Researcher: The binder covers a mostly helical face of a Lactobacillaceae prebacteriocin, where nonpolar and aromatic side chains lie among charged ones.

The target is: MNKSQTAVFNDIDKAYQDDEIQAIPELRDMLLGYAKQLNNNGNDDVIVAKVRSDISKYAILHQYQVPKALHDLYHDLDHKTYYGNTNVVPFIIN

The starting 83-residue minibinder is: QVDIELAKSLLKTLKELKKKIKDEKIDFFYSIMSDLINAYLIITKEEKKKKKKKKKENNYTLEELKELLKTASKIAKKLIAEQ

The predicted pose of the binder on its target:
């Protein structure tokens, strides 16, 4: 993994190790799957977007009653939405 | 059907609430709702112009965004009323 992929992997791994997330198979398995994709040279920008969208869906469906570690992961990956997701840059043409 | 102007208004109120209360749950809510509104505006603008662009910004379909924003707006109204 390159440095950018490693940074995303470490953020995901931190959340994966959280006791509350480990207790929720849906979340545990989701994060493990993305960590494996990064370890298989997956695109970190794409994975950040997928992780953030999956967190959003989970949070809304559970009325934002989710482990704090999931909230932390969403924010840890937030700065990658603008620049780390350069192949999907928001493009506002007026 | 999504009332995007209502969603924007709720987000402004949540922004002020976020500043006053400094609750991590409200901060999380604000961040997600802001991102959903942004994704909706981008996707609907691109469909209107019929531009060929990846419709997978944040991996949402337009139908998913409509449903998520409806639910998020309902939750936002409840949260604001409880403060």
């Amino acid at each position: 993994m390159n440095k950018s992929q490693t940074a995303v992997f470490n953020d995901i791994d931190k959340a994966y190790q959280d006791d509350e997330i480990q207790a929720i198979p849906e979340l545990r398995d989701m994060l493990l799957g993305y960590a494996k994709q990064l370890n298989n040279n997956g695109n970190d920008d794409v994975i950040v977007a997928k992780v953030r969208s999956d967190i959003s869906k989970y949070a809304i469906l559970h009325q934002y009653q989710v482990p704090k570690a999931l909230h932390d992961l969403y924010h840890d990956l937030d700065h990658k939405t603008y620049y780390g997701n350069t192949n999907v840059v928001p493009f506002i043409i007026n | 059907q999504v009332d995007i102007e209502l969603a924007k208004s709720l987000l402004k109120t949540l922004k002020e609430l976020k500043k006053k209360i400094k609750d991590e749950k409200i901060d999380f809510f604000y961040s997600i709702m802001s991102d959903l509104i942004n994704a909706y505006l981008i996707i609907t603008k691109e469909e209107k112009k019929k531009k060929k662009k990846k419709k997978k910004e944040n991996n949402y379909t337009l139908e998913e965004l409509k449903e998520l924003l409806k639910t998020a707006s309902k939750i936002a109204k409840k949260l604001i009323a409880e403060q």

Modeller: Its helices 2 and 3 and the loop between them meet that face. Every structure and binding effect here is a computed prediction, not a measurement.

Researcher: Binder Glu24, in helix 2, forms a salt bridge with target Lys68, and Leu68, in helix 3, rests against target Lys57 and Ile60. How do E24H and L68G affect recognition?

Modeller: Predicted recognition suffers. The pose shifts, His24 trades the salt bridge for a backbone hydrogen bond with target His71, and Gly68 only grazes Ile60. Lost charge pairing and lost packing could both contribute.

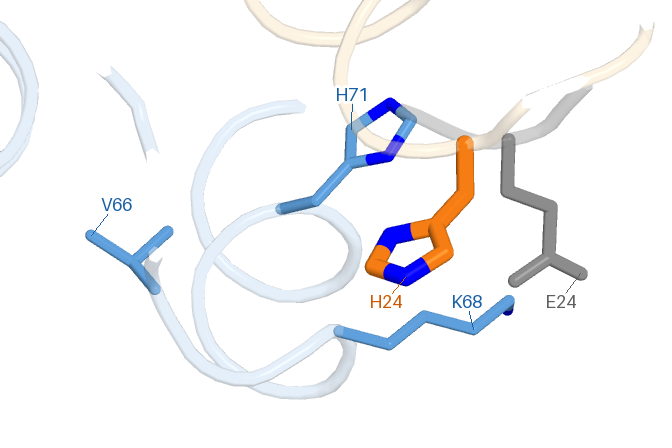
E24H is shown with the old side chain gray, the new one orange, and target Val66, Lys68 and His71 blue. In every panel, a dashed line is a polar contact in that particular model; a bond that most other predictions lack is treated as absent in the text.

Researcher: In helix 2, binder Phe28 nestles among target Ile55, Ala59, Val66, His71 and Tyr74, while loop Asn59 touches target Lys50. Would you expect F28S with N59Q to destabilise the complex?

Modeller: Yes, probably severely. No reliable pose emerges. Serine presumably leaves the ring's largely nonpolar pocket empty.

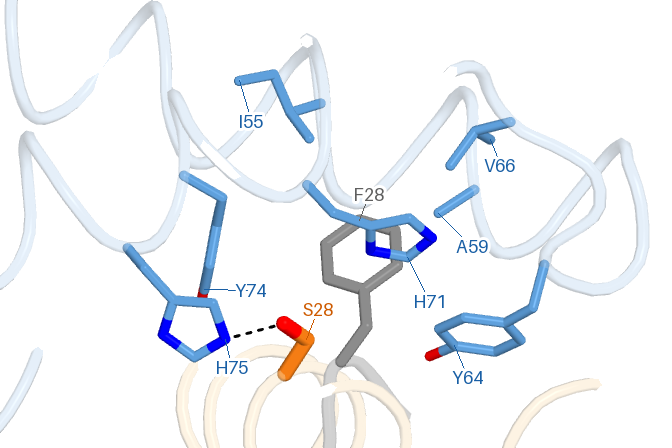
F28S is shown with target Ile55, Ala59, Val66, His71 and Tyr74.

Researcher: The binder's loop Tyr60 touches target Ser53 and Lys57 and hydrogen-bonds to Ser56. Does binding get worse or better with Y60S plus N59Q?

Modeller: Worse, most likely. The binder shifts, and neither new residue holds a contact. Serine keeps a hydroxyl but probably lacks tyrosine's reach.

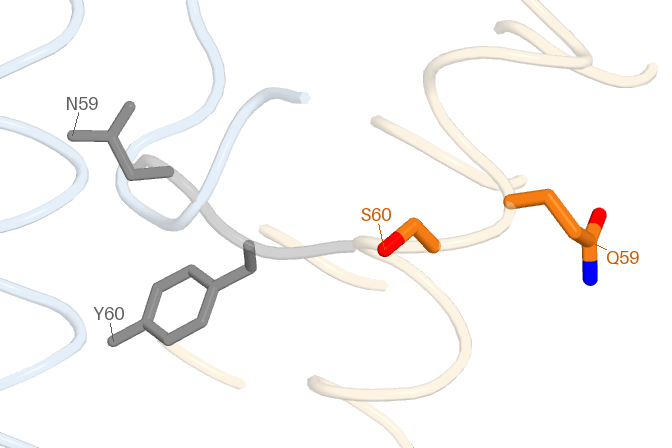
Y60S and N59Q are shown with the old binder overlaid on the new pose.

Researcher: Binder Phe29, in helix 2, contacts target Tyr64, and Thr71, in helix 3, contacts target Ile60. What do F29L and T71E do to recognition?

Modeller: Predicted recognition improves, making this the best design so far. Leu29 still meets Tyr64 and Glu71 only brushes Ile60, but binder Ala72 and Ile75 now settle against Ile60. That repacking may explain the gain. Both substitutions carry forward.

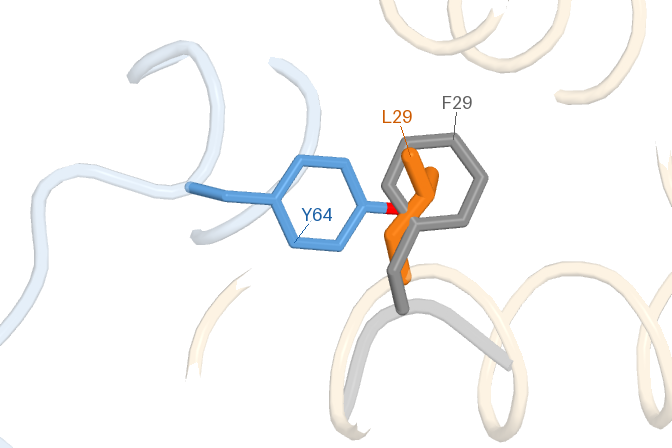
F29L is shown beside target Tyr64.

Researcher: In helix 3, binder Ala72 touches target Ile60, and Ile75 touches target Ile60, Gln63 and Tyr64. Would A72M with I75N destabilise the complex?

Modeller: Yes, it likely would. Met72 reaches Ile60 and Tyr64, and Asn75 hydrogen-bonds to Tyr64 but leaves Ile60 and Gln63. Binder Phe28 also loses Tyr64, so the new contacts may not repay those lost.

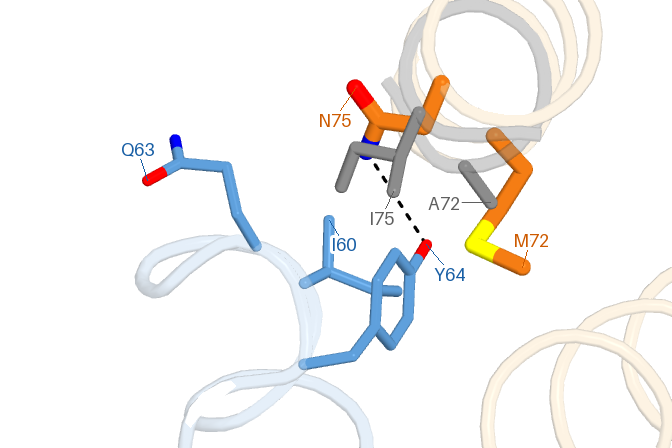
I75N and A72M are shown with target Ile60, Gln63 and Tyr64.

Researcher: Binder Lys25, in helix 2, skims target Tyr64 and Gln65, while Tyr60 holds target Ser53, Ser56 and Lys57. Is binding worse or better for the K25A, Y60V mutant?

Modeller: Most likely worse. Ala25 skims Tyr64, and in a shifted pose Val60 abandons those partners for target Phe91. Losing tyrosine's ring and hydrogen bond again looks costly.

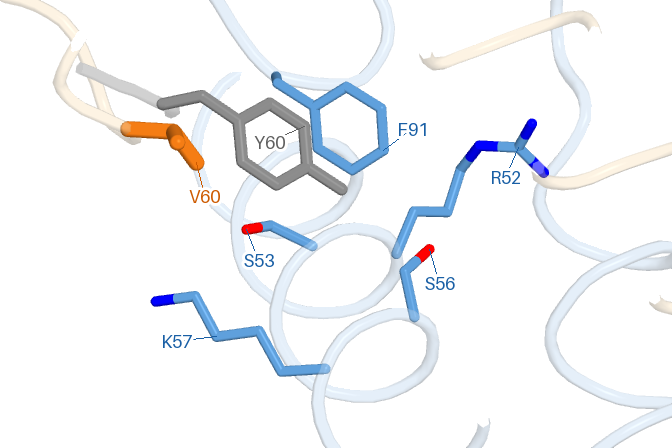
Y60V is shown with target Ser53, Ser56, Lys57 and Phe91.

Researcher: Binder Leu68 and Ile75 share target Ile60. Can you help me understand how L68I with I75L affects recognition?

Modeller: It is predicted to suffer greatly. Leu75 retains target Ile60 and Tyr64, but Ile68 keeps only target Lys57. The binder shifts, losing helix 2 contacts with target Lys68 and His71. Both swaps preserve size, so branching probably matters.

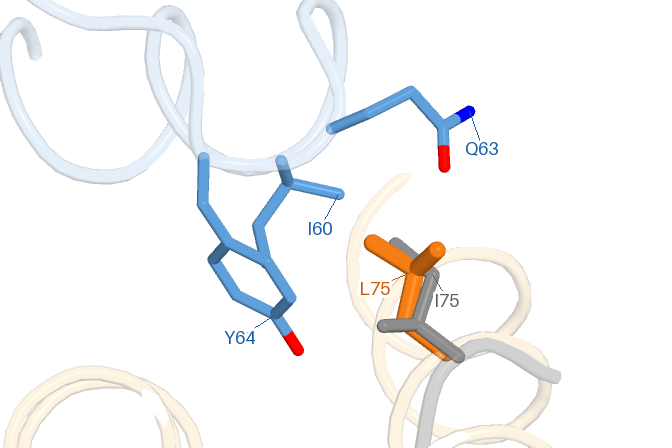
I75L is shown with target Ile60, Gln63 and Tyr64, the old binder overlaid on the new pose.

Researcher: In helix 2, binder Ile32 meets target Ser56, Ile60, Tyr64 and Tyr74, sharing Ile60 and Tyr64 with binder Ile75. Would I32L with I75V destabilise the complex?

Modeller: Yes, likely by a wide margin. The pose moves, both residues lose Ile60, and Val75 keeps only Tyr64. Being nonpolar seems insufficient without a matching shape.

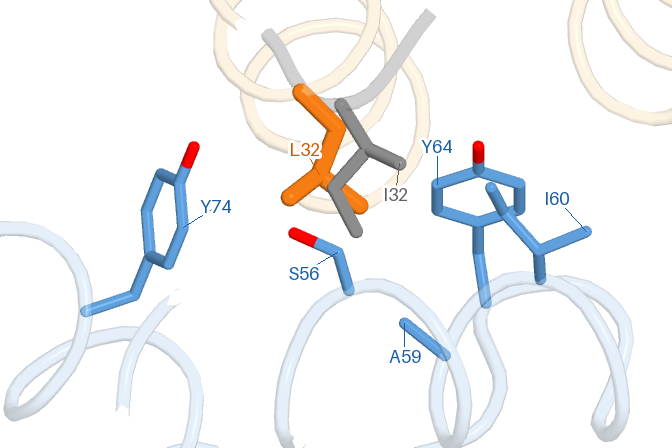
I32L is shown with target Ser56, Ile60, Tyr64 and Tyr74.

Researcher: The binder's loop Glu57 grazes target Val46 and Ala49, and Ile75 still covers target Ile60, Gln63 and Tyr64. Does E57K with I75Q make binding worse or better?

Modeller: Better, most likely, and both join the best design so far. Binder Lys57 merely brushes Ala49. Gln75 lies against Tyr64 and hydrogen-bonds to it and to Ile60's backbone, while binder Glu71 replaces Ala72 against Ile60. Glutamine may bridge a gap too wide for asparagine, though its contribution isn't isolated.

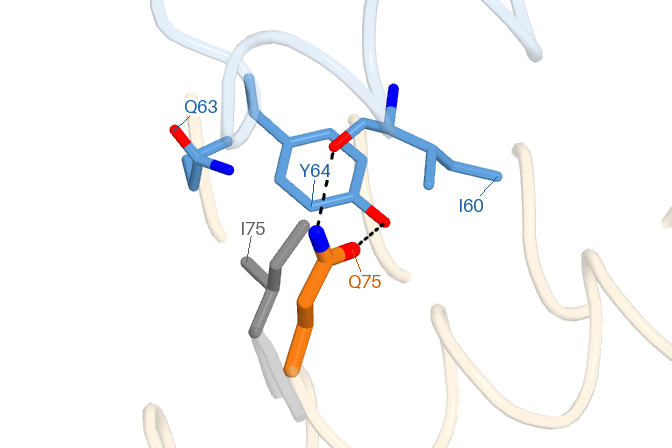
I75Q is shown with target Ile60, Gln63 and Tyr64.

Researcher: With binder Glu71 against target Ile60 and Gln75 making those bonds, how do E71I and Q75M affect recognition?

Modeller: Predicted recognition falls sharply. Ile71 keeps Ile60, and Met75 touches target Gln63 and Tyr64. Both hydrogen bonds disappear with the amide, which plausibly explains the drop.

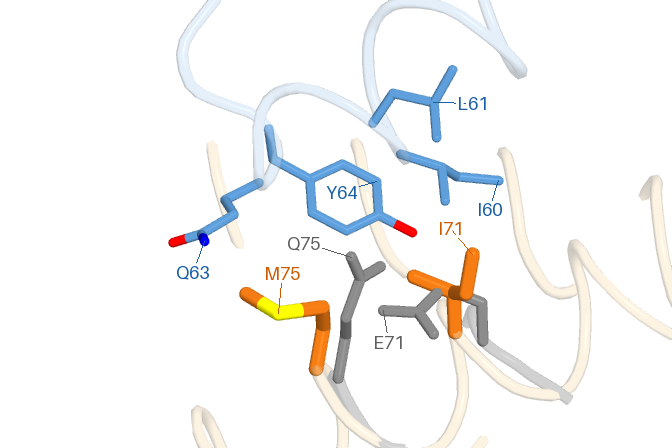
Q75M and E71I are shown with target Ile60, Leu61, Gln63 and Tyr64.

Researcher: Binder Asp27, in helix 2, hydrogen-bonds to target His71, while loop Lys56 has no lasting partner. Would D27S with K56Y destabilise the complex?

Modeller: Yes, probably heavily. Ser27 only grazes target His75, and Tyr56 target Val46. Both position 27 and binder Glu24 lose hydrogen bonds to His71, which may loosen that edge.

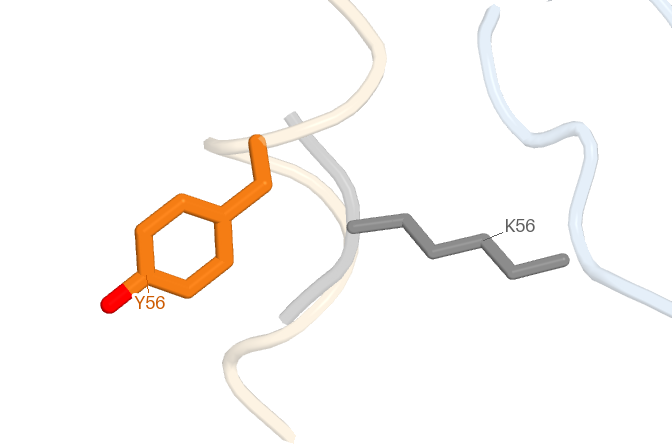
K56Y is shown with the old binder overlaid on the new pose.

Researcher: Binder Lys25 now leans on target Tyr64, and loop Asn58 brushes target Ala49. Is binding worse or better with K25N and N58F?

Modeller: Probably worse. Asn25 scarcely reaches Tyr64, Phe58 skims target Ala49 and Ser53, and binder Phe28 loses target Ile55. Lysine's long carbon chain may cover the tyrosine ring better.

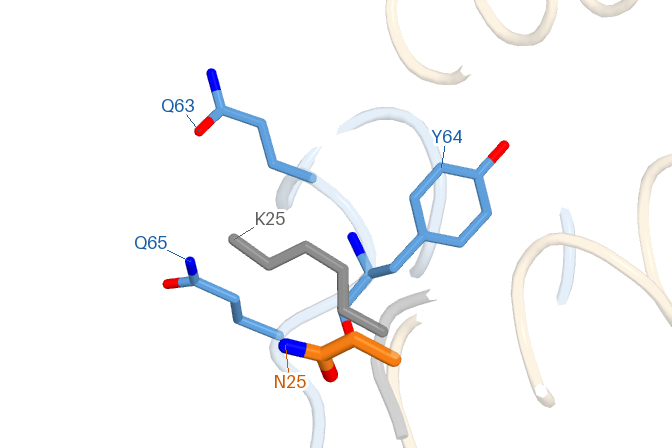
K25N is shown with target Gln63, Tyr64 and Gln65.

Researcher: Binder Ser31, in helix 2, grazes target Tyr74, and Glu64, in helix 3, forms a salt bridge with target Lys57. What happens to recognition with S31G and E64Y?

Modeller: It is expected to suffer badly. The pose shifts, and each new residue only brushes its old partner. Tyrosine cannot replace the negative charge, and glycine may weaken the helix.

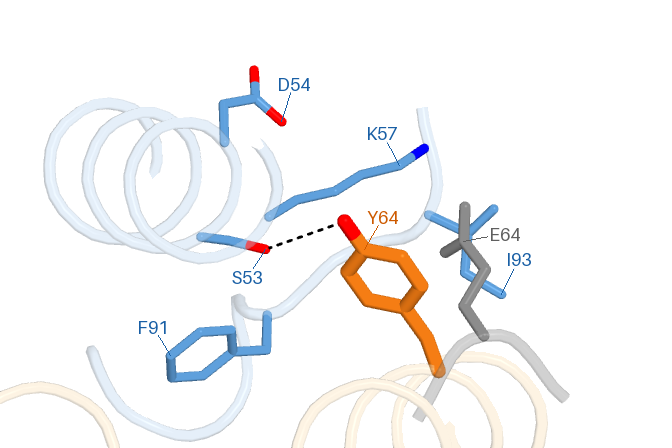
E64Y is shown with target Ser53, Asp54, Lys57 and Phe91.

Researcher: Binder Phe28 fills its pocket, and Leu29 touches target Tyr64. Would you expect F28K with L29R to destabilise the complex?

Modeller: Yes, likely drastically. There is no dependable pose to inspect, but burying charges in this nonpolar patch is probably expensive.

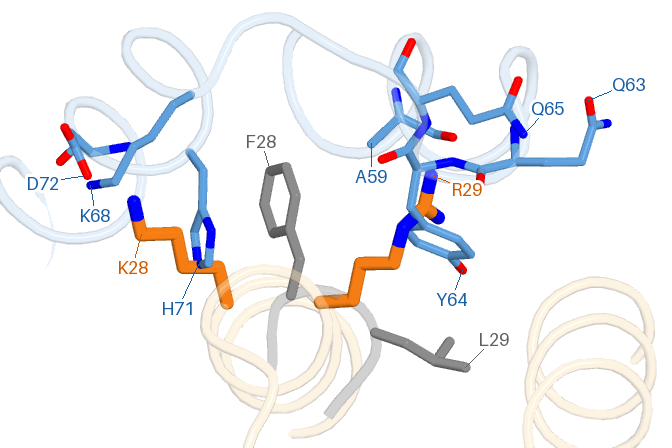
F28K and L29R are overlaid on the earlier pose, with target Ala59, Tyr64, Lys68 and His71.

Researcher: In helix 2, binder Asp35 pairs with target Arg52 and hydrogen-bonds to Tyr74, while binder Leu36 skims target Ile60. Does D35Q with L36N worsen or improve binding?

Modeller: Most likely it becomes far worse. The binder's placement is uncertain. Neutral glutamine cannot keep the salt bridge, and asparagine may support the helix less well than leucine.

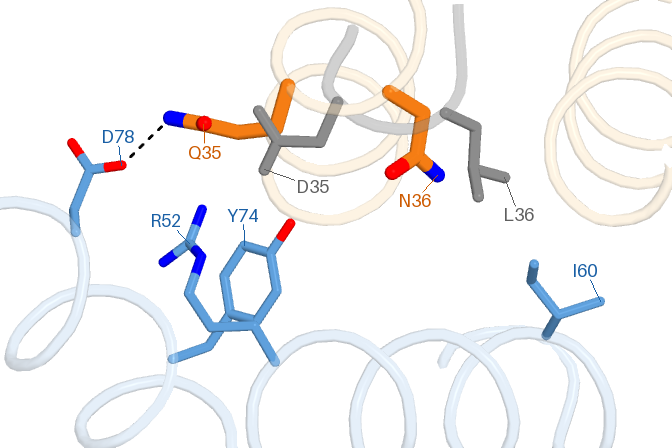
D35Q and L36N are shown with target Arg52, Ile60, Tyr74 and Asp78.

Researcher: Binder Lys18, in helix 1, makes no consistent target contact, and Asn58 brushes target Ala49. How do K18A and N58F affect recognition?

Modeller: Predicted recognition improves, so both enter the best design so far. Ala18 has no partner, Phe58 only brushes Ala49, and the shifted pose separates binder Asp27 from target His71. These contacts don't explain the gain.

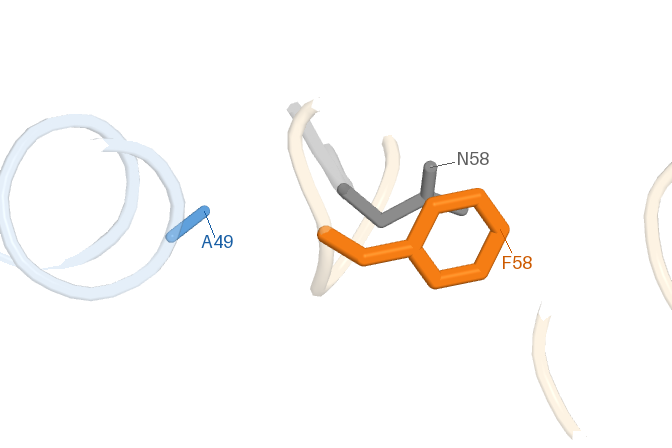
N58F is shown beside target Ala49.

Researcher: Binder Glu24 touches target Lys68 and hydrogen-bonds to His71, while the binder's loop Lys54 lacks a stable partner. Would E24W with K54L destabilise the complex?

Modeller: No, stability likely stays about the same, and neither is kept. Trp24 lies against Lys68 and His71, and Leu54 grazes target Phe91. As the pose shifts, binder Asp27 gains hydrogen bonds to target His71 and His75, perhaps offsetting lost packing around target Tyr64.

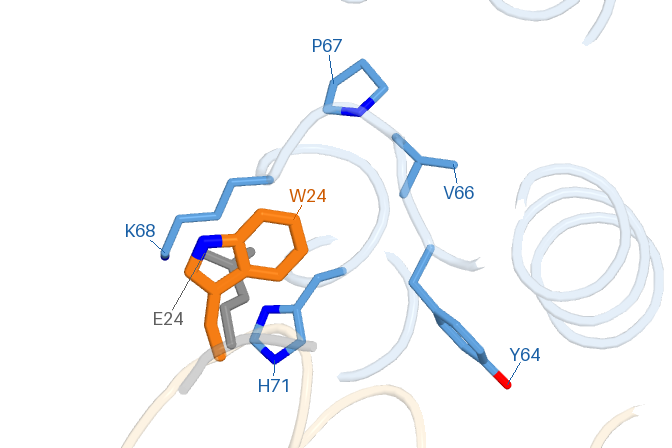
E24W is shown with target Tyr64, Lys68 and His71.

Researcher: Binder Leu29 touches target Tyr64, and Ile32 spans target Ser56, Ile60, Tyr64 and Tyr74. Is binding worse or better for the L29R, I32L mutant?

Modeller: Worse, most likely. Arg29 keeps Tyr64, but the pose shifts and binder Gln75 loses its packing there. Leu32 again misses Ile60, suggesting that isoleucine's branching fits better.

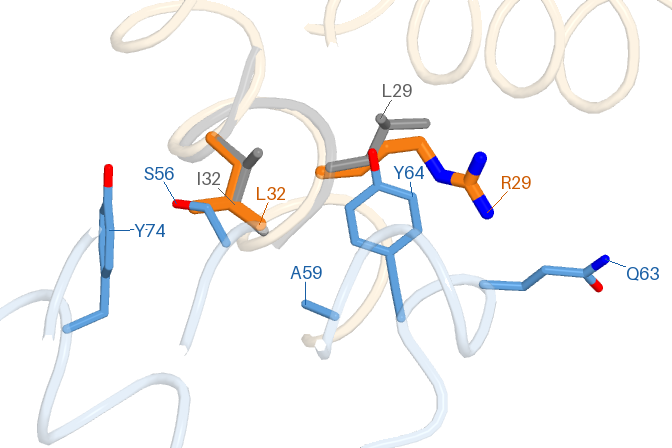
I32L and L29R are shown with target Ser56, Tyr64 and Tyr74, the old binder overlaid on the new pose.

Researcher: Binder Phe28 occupies its pocket, and Asp35 holds target Arg52 and Tyr74. What do F28Y and D35P do to recognition?

Modeller: Predicted recognition suffers greatly. The binder adopts a different pose, with Tyr28 hydrogen-bonding to target His71 but losing Ile55, and Pro35 meeting target Pro90 and Phe91. Proline removes the salt bridge and may distort the helix, so tyrosine's own effect remains unclear.

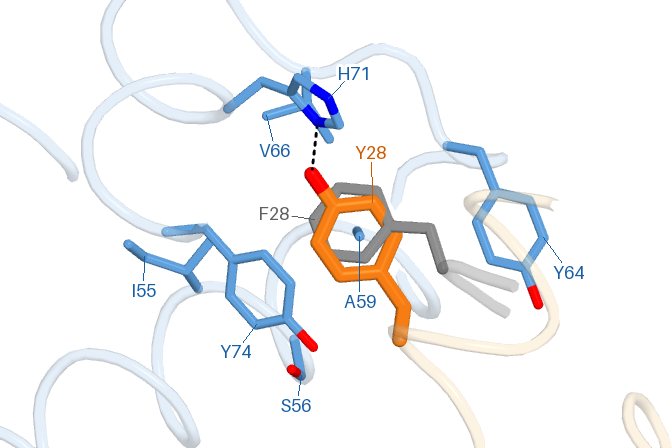
F28Y is shown with target Ile55, Ala59, Val66, His71 and Tyr74.

Researcher: Which design comes out best overall?

Modeller: The one carrying K18A, F29L, E57K, N58F, T71E and I75Q. Its interface is confidently modelled, and it is predicted to bind far better than the start.

Its sequence is: QVDIELAKSLLKTLKELAKKIKDEKIDFLYSIMSDLINAYLIITKEEKKKKKKKKKKFNYTLEELKELLKEASKQAKKLIAEQ

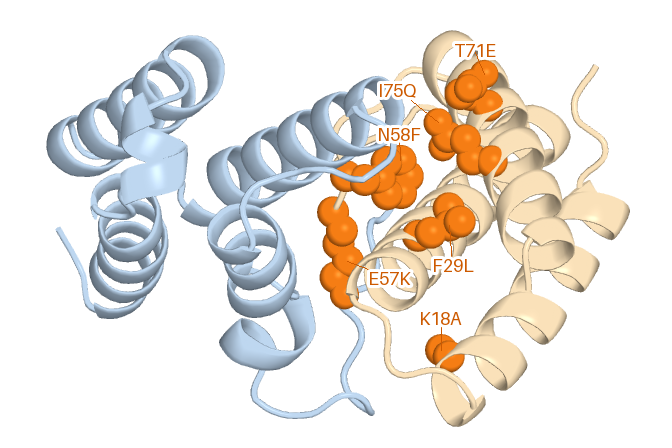
The final complex is shown with the target pale blue, the binder pale orange and the substituted side chains as orange spheres.

Researcher: What does this target want from a binder?

Modeller: Because substitutions come in pairs, individual preferences are inferences. On binder helix 2, the predictions favor a closely fitted nonpolar core: Phe28 in the pocket lined by target Ile55, Ala59, Val66, His71 and Tyr74, Leu29 and the long chain of Lys25 on target Tyr64, and Ile32 reaching target Ile60. From helix 3, binder Leu68 also covers Ile60.

Around that core, they favor specific polar partners: acidic Asp35 and Glu64 opposite target Arg52 and Lys57, Tyr60 bonding to target Ser56, Gln75 bridging target Tyr64 and the Ile60 backbone, and a hydrogen-bond partner for target His71.

They disfavor small or charged residues at binder position 28, small ones at 60, neutralising either of those acids, and glycine or proline in the contacting helices. Even exchanging leucine and isoleucine near target Ile60 deserves caution, since shape appears to matter as well as hydrophobicity.